Client: The target is the ferrous iron transporter FeoA-like domain-containing protein from Planctomycetota.

Target sequence: MINRHESPSPSGEVFGERWLDRLAPGQCGTVTTVDADVDDAHRLKAMGVCAGRLVMLVKSGDPLILRVLGTRIGISRRLAAAVRVLPCRDQRCTPSDGDTGDAR

Starting binder sequence: MNESKKEQYKKELRKFFIDWYKKNGKLDMDKFIDDFMEEFGVSEDDKDFWLGWNEVMLELEILWKLLN

This is the structural model for those sequences.
């Protein structure tokens, strides 16, 4: 029905798709899937973490620190494990401070 | 027990934002976080801080728009 059904594209790696918590610090990616229950998905979306959003891993760990929509957020490793991203091709996707990455 | 550390952080974040906004004059939430952490001695590993921040950051963005 809808083009861009995220789950069937590739077998877990759409040209480098990976889990958010597997990015290197400083690395950016575009969120492809939030595979969480409805409550967790709503929390993530309220913080700007949803399909199509450009995010950057600031610090790995628990909490895992991201940059999204011009600010940092801290999410649990469990929530981060529900998020898949497509890393930027040149490693320097930069959601600039104060800029949004939702169009990228 | 009366008030979680998350809720205490939310209150302190709101109070600190009012004074911070007056000094800085532009929306820079990363600098705000850094300034708060420095002022209150907060570690980036503090889960209660991040839980509180995640809950108030949108409120502070709205407050910023109302104050400007």
């Amino acid at each position: 029905m809808i083009n861009r059904h995220e789950s069937p594209s590739p077998s877990g790696e759409v040209f480098g798709e990976r889990w958010l918590d597997r990015l290197a610090p400083g690395q950016c990616g575009t969120v492809t899937t939030v595979d969480a229950d409805v409550d967790d998905a709503h929390r993530l979306k309220a913080m700007g973490v949803c399909a199509g959003r450009l995010v950057m891993l600031v610090k790995s760990g628990d909490p895992l620190i991201l940059r999204v929509l011009g600010t940092r957020i801290g999410i649990s490793r469990r929530l981060a494990a529900a998020v898949r991203v497509l890393p930027c091709r040149d490693q320097r996707c930069t959601p600039s401070d104060g800029d949004t990455g939702d169009a990228r | 027990m009366n008030e979680s550390k998350k809720e205490q952080y939310k209150k302190e974040l709101r109070k600190f934002f009012i004074d911070w906004y007056k000094k800085n004059g532009k929306l820079d939430m990363d600098k705000f976080i850094d300034d708060f952490m420095e002022e209150f001695g907060v570690s980036e590993d503090d889960k209660d801080f991040w839980l509180g921040w995640n809950e108030v950051m949108l409120e502070l963005e709205i407050l910023w728009k109302l104050l400007n």

Consultant: All structures and outcomes here are computed, and no experiment supports what is said about binding.

Client: What happens with E44A and N54H in the binder?

Consultant: This mutant is expected to be a much weaker binder. In the parent sequence, loop residue E44 forms salt bridges with the target's K59 and R72. N54, in helix 3, rests against target M47 and hydrogen bonds to the backbone of G74. Alanine removes the charge, and histidine may fit poorly so close to a backbone. The mutant cannot be placed reliably, so its contacts are unknown and either mutation could be responsible.

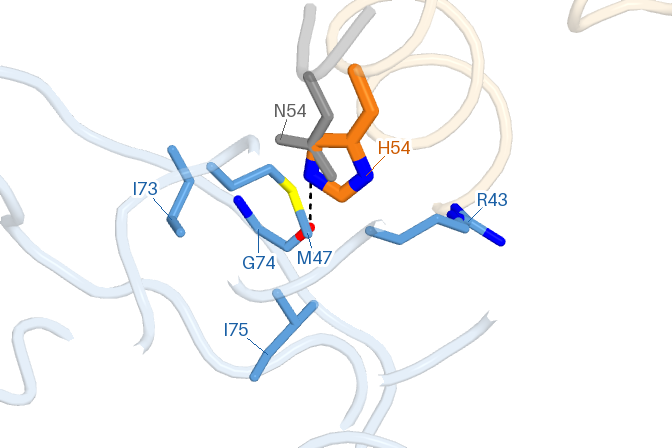
N54H is shown near target M47, I73 and G74, with the old side chain in gray, the new one in orange and target residues in blue. Dashes in these pictures mark polar contacts in a single prediction; the discussion ignores those that don't recur across predictions.

Client: How about E44R, D45Q and K47Q?

Consultant: The modelled interface deteriorates sharply, leaving no dependable binding position. The parent's charges complement the target here: binder E44 and D45 pair with target K59, and binder K47, in helix 3, pairs with D62 while lying against P63. Reversing one charge and neutralizing the others probably undoes that match.

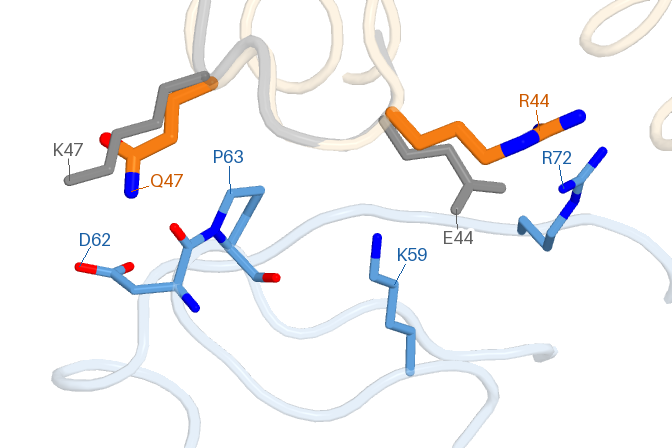
E44R and K47Q are overlaid on the parent's pose, beside target K59, D62, P63 and R72.

Client: And D30Q, E44K and M57F?

Consultant: Together they are predicted to be very harmful. Binder D30, in helix 2, bridges to target R67 and R72 and also makes backbone hydrogen bonds with R72. Binder M57, in helix 3, sits against target M47 and I73. Glutamine cannot form salt bridges, lysine may be repelled by target K59, and phenylalanine is stiffer than methionine. With the mutant's placement uncertain, these remain possible causes.

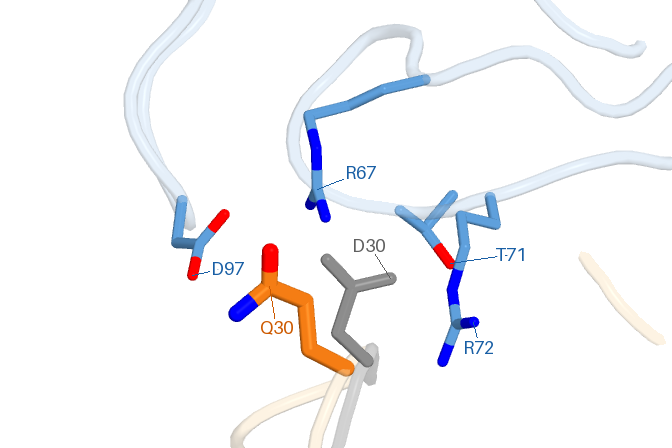
D30Q is superimposed on the parent's pose, near target R67, T71 and R72.

Client: What do D30E, E44M, N54L and M57W do?

Consultant: That mutant underperforms badly in silico, and no trustworthy complex emerges. D30E keeps the charge but extends its reach, E44M gives up the pairing with target K59 and R72, and N54L removes a polar side chain beside target G74. M57W adds bulk by target M47 and I73. Their separate effects cannot be told apart.

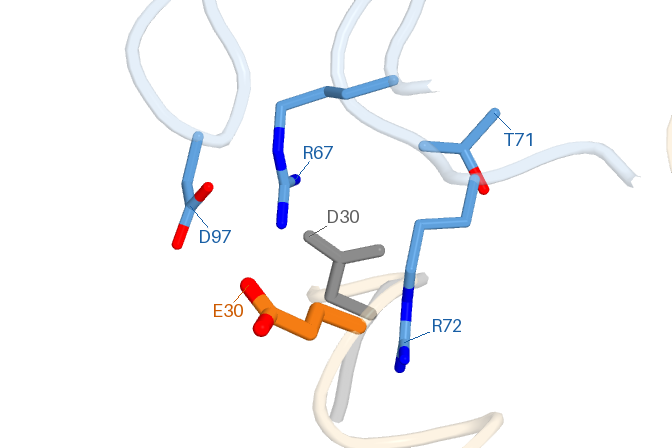
D30E appears on the parent's pose, with target R67, T71 and R72.

Client: What about M29T, E44D, K47S and L58P?

Consultant: They are predicted to be harmless as a set, with no clear gain, so the parent sequence stays. In helix 2, binder M29 only grazes target T71, whereas T29 hydrogen bonds to it. The shorter D44 keeps the bridge to target K59 and settles against I65, but no longer reaches R72. S47 loses the pairing with target D62 and just brushes P63. P58 gives up a faint contact with target A46, and its neighbour M57 loses target M47 and I73, perhaps because proline distorts the helix. Gains and losses may cancel.

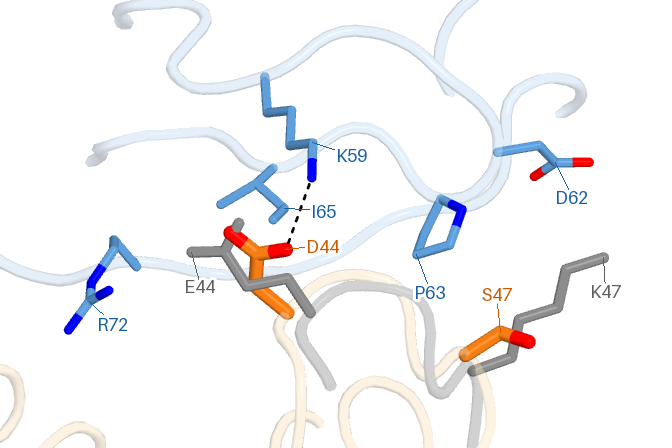
E44D and K47S are shown with target K59, D62, P63, I65 and R72.

Client: What if the mutations are M1N, M29T and E44D?

Consultant: The modelled interface improves, and this becomes the parent sequence. Binder T29 again hydrogen bonds to target T71, and D44 lies against target I65, although here it shows neither of E44's salt bridges. Position 1 has no lasting contact before or after. The new hydrogen bond is a plausible contributor, though it is not isolated. The comparison with the previous mutant suggests that K47S, L58P or both carry a cost, provided M1N matters little.

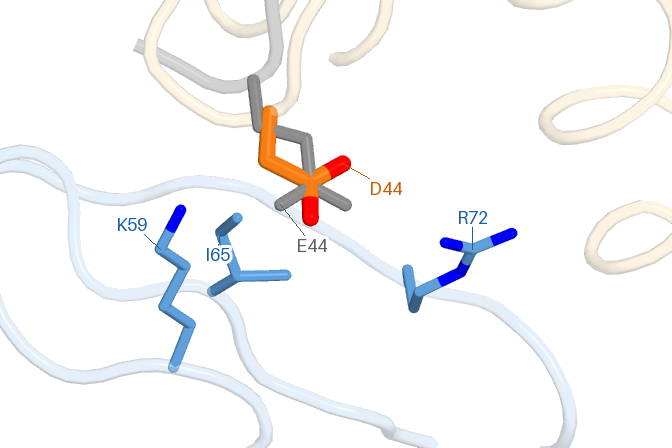
E44D is shown among target K59, I65 and R72.

Client: From there, how do T29N and D44W fare?

Consultant: The pair is predicted to be harmful. Binder N29 still touches target T71, but without threonine's hydrogen bond. W44 keeps the contact with target I65 and also leans on K59, yet it offers no negative charge to that basic patch. Covering more of the target evidently need not make a better design.

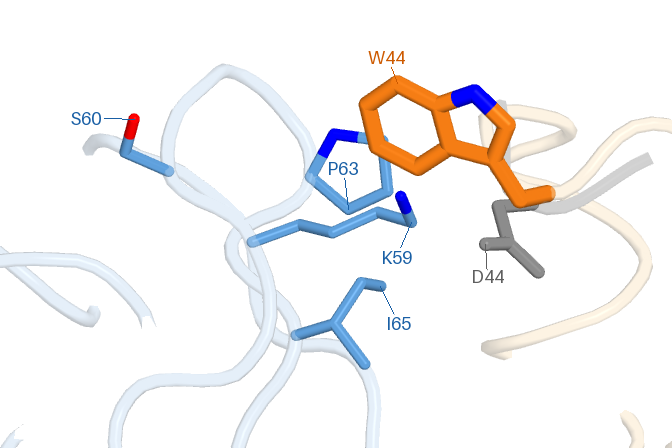
D44W is drawn beside target K59, S60, P63 and I65.

Client: And T29L, D30Q, I33W and D45Q?

Consultant: I expect a far weaker binder, and the prediction settles on no reliable arrangement. Leucine lacks the hydroxyl that binder T29 offers target T71. The glutamines remove the charges that binder D30 presents to target R67 and R72, and D45 to K59. Binder I33 lies against R72, where tryptophan could crowd it. Much of the arginine's surroundings changes at once.

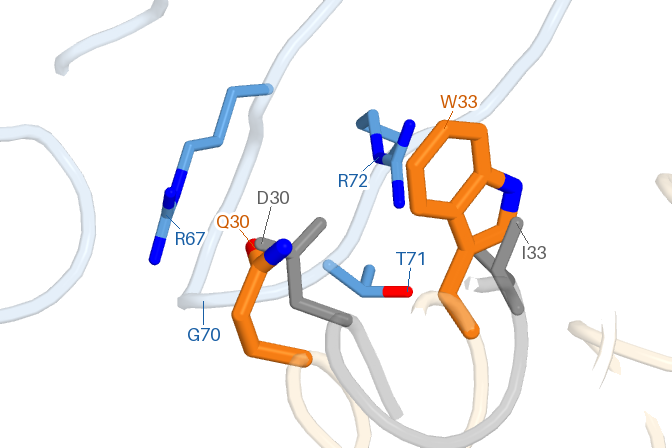
D30Q and I33W are overlaid on the parent's pose, near target R67, G70, T71 and R72.

Client: What comes of D44K with K47A?

Consultant: It falls far below the parent sequence in silico, with its docking left uncertain. Binder D44 rests against target I65, and a lysine there would bring positive charge near target K59. Alanine at 47 can neither pair with target D62 nor cover P63 as lysine does. An earlier mutant loses K47 and holds level, so I suspect the charge reversal contributes, although the backgrounds differ.

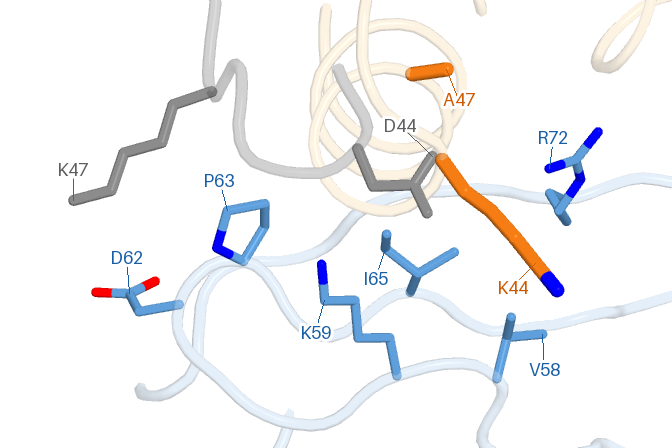
D44K and K47A are superimposed on the parent's pose, with target K59, D62, P63, I65 and R72.

Client: How about K11E, E12L, M37Q and M57H?

Consultant: This one is expected to be a stronger binder, and it takes over as the parent sequence. Binder position 57 switches partners: methionine touches target M47, while histidine lies against T71, whose polar side chain may suit it. Positions 11 and 12 in helix 1 and 37 in helix 2 stay clear of the target. They could still affect the binder's fold or overall charge, so H57 cannot take sole credit.

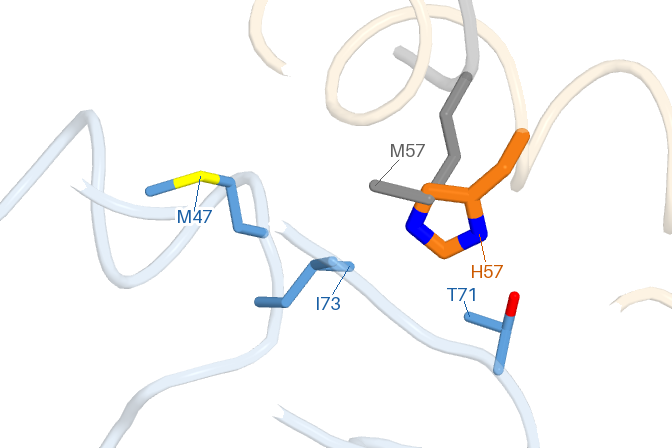
M57H is shown with target M47, T71 and I73.

Client: What is the effect of D30Y, D44M and K47R?

Consultant: The modelled interface deteriorates severely, and the mutant has no credible placement. In this parent, binder D44 bridges to target K59 as well as touching I65, while D30 holds R67 and R72. Tyrosine and methionine remove both negative charges. K47R keeps a positive charge for target D62 and looks the mildest change, but that is a chemical guess.

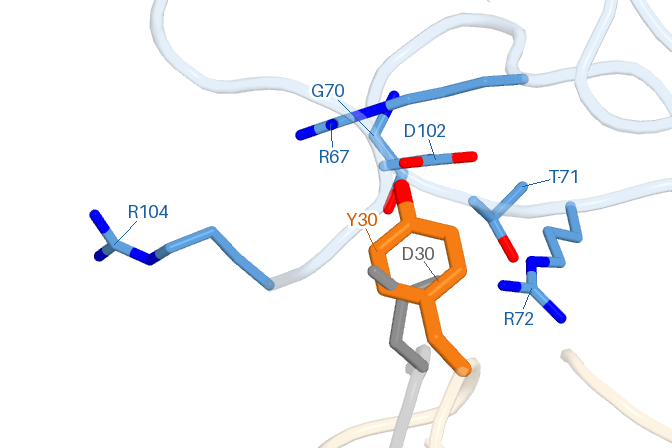
D30Y is shown near target R67, G70, T71 and R72.

Client: And D34N, D44E and N54I?

Consultant: The combination is predicted to be strongly harmful, with no convincing complex. Binder D34, in helix 2, forms a salt bridge with target R72 that neutral asparagine cannot. Isoleucine lacks the amide of binder N54, which hydrogen bonds to the backbone of target G74. D44E restores the starting residue, which is compatible with a modelled interface, so the other mutations are likelier causes.

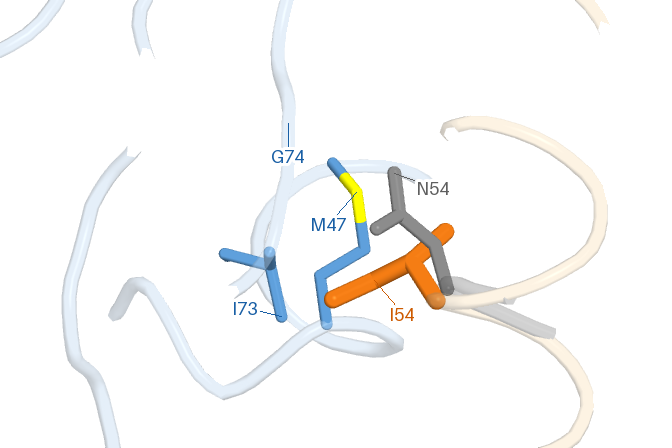
N54I is overlaid on the parent's pose, beside target M47, I73 and G74.

Client: What do L27T, D34E, D45T and E61Y give?

Consultant: They give a mutant that underperforms in silico. Binder E34 keeps the salt bridge to target R72, but D30 loses its backbone hydrogen bond to that residue, possibly because the longer glutamate shifts the fit. Binder D45 only skims target P63 in this parent, and T45 skims D62 and P63. Y61 drops a slight contact with target T71, and loop position 27 stays off the interface. The lost hydrogen bond may matter, but I cannot assign it to one mutation.

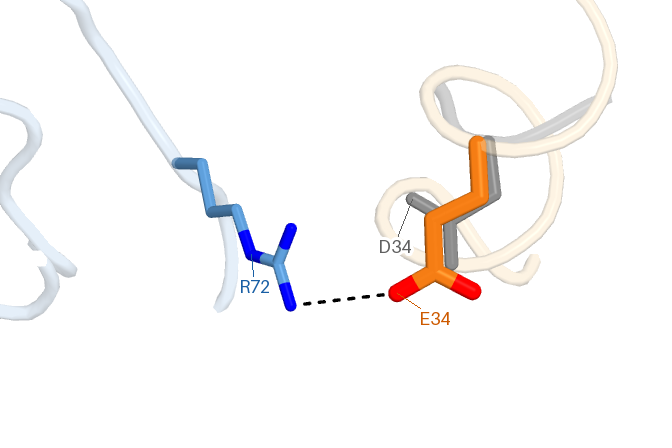
D34E is shown with target R72.

Client: How does D30H with E61K compare?

Consultant: It is expected to be a weaker binder. Binder H30 nestles against target R67, G70, T71 and R72, keeps the backbone hydrogen bond to R72, and adds hydrogen bonds to R72 and the backbone of G70. However, aspartate's salt bridges are gone. Binder K61 loses the light touch on target T71, and D44 leaves I65. Both mutations make the binder less negative, which probably suits this arginine-bearing surface poorly despite the added contacts.

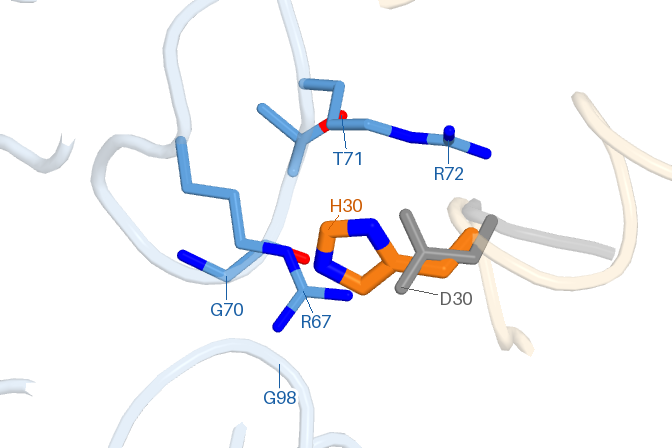
D30H is drawn among target R67, G70, T71 and R72.

Client: What about D34Y, N54I and H57L?

Consultant: The modelled interface gets much worse. Binder Y34 hardly reaches target R72, where aspartate forms a salt bridge. I54 still rests on target M47 but loses the hydrogen bond to G74, and L57 touches target T71 as histidine does. Nonpolar contact survives while polar interactions disappear, which likely explains the drop.

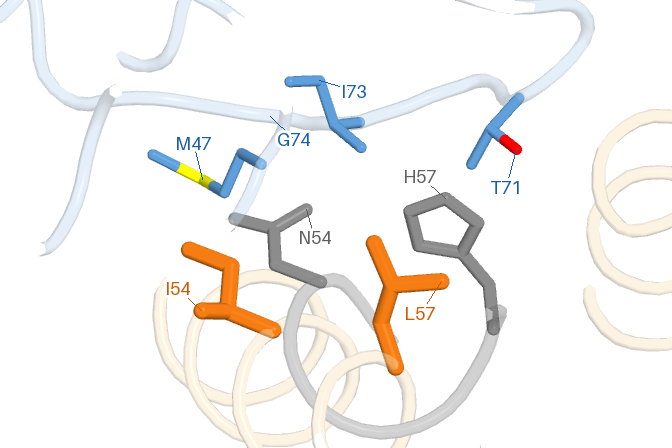
N54I and H57L are shown with target M47, T71, I73 and G74.

Client: And D45G with W64S?

Consultant: The pair is predicted to be helpful, and both mutations are kept. Binder D45 just grazes target P63, and G45 grazes D62 and P63. Position 64, in helix 3, has no stable target contact either way. The contacts do not explain the gain. Glycine might relax the loop or remove repulsion from target D62, but that is speculation.

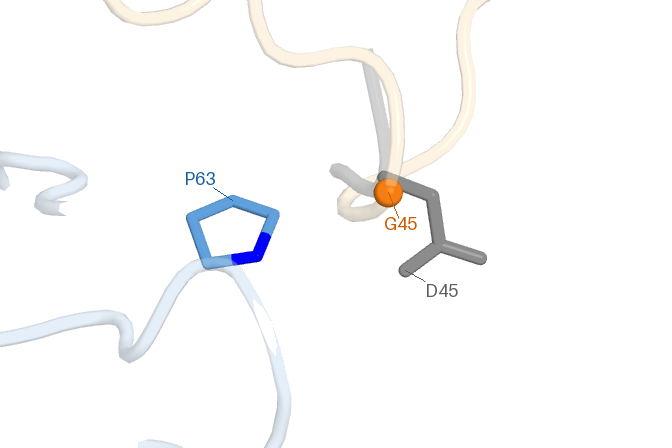
D45G is shown beside target P63.

Client: Which design comes out best overall?

Consultant: That last mutant, carrying M1N, K11E, E12L, M29T, M37Q, E44D, D45G, M57H and W64S. It far outperforms the starting sequence in silico, and its interface is predicted with confidence.

Final binder sequence: NNESKKEQYKELLRKFFIDWYKKNGKLDTDKFIDDFQEEFGVSDGDKDFWLGWNEVHLELEILSKLLN

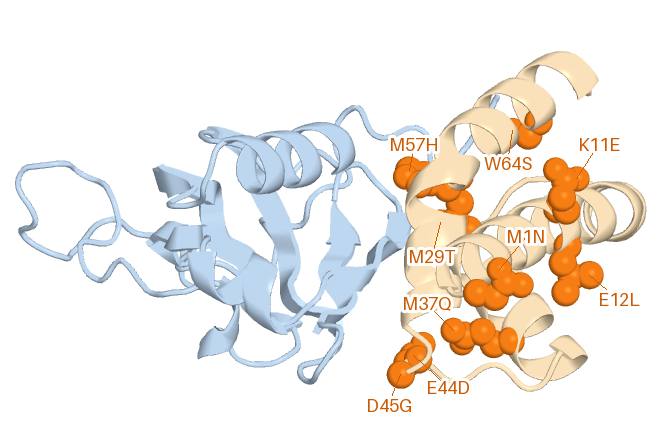
The whole final complex is shown with the target in pale blue, the binder in pale orange and side chains that differ from the start as orange spheres.

Client: So what does this target want from a binder?

Consultant: The predictions favor acidic side chains facing its basic strands: binder D30 for target R67 and R72, D34 for R72, and D44 for K59, where it also touches I65. Binder K47 supplies a positive partner for target D62. They also favor well-placed polar groups, with binder T29 hydrogen bonding to target T71, H57 lying against it, and N54 reaching the backbone of G74 beside M47.

Binder I33 supports target R72, W53 hydrogen bonds to its backbone, and W50 spreads across target P63, I65, R72, I73 and G74. Neither tryptophan is varied, so their importance is inferred from contacts. Position 45 can do without a side chain.

The predictions disfavor removing or reversing the negative charge at binder positions 30, 34 and 44, replacing N54, and trading polar interactions for bulk. Since every mutant combines mutations, these are patterns rather than separately established effects.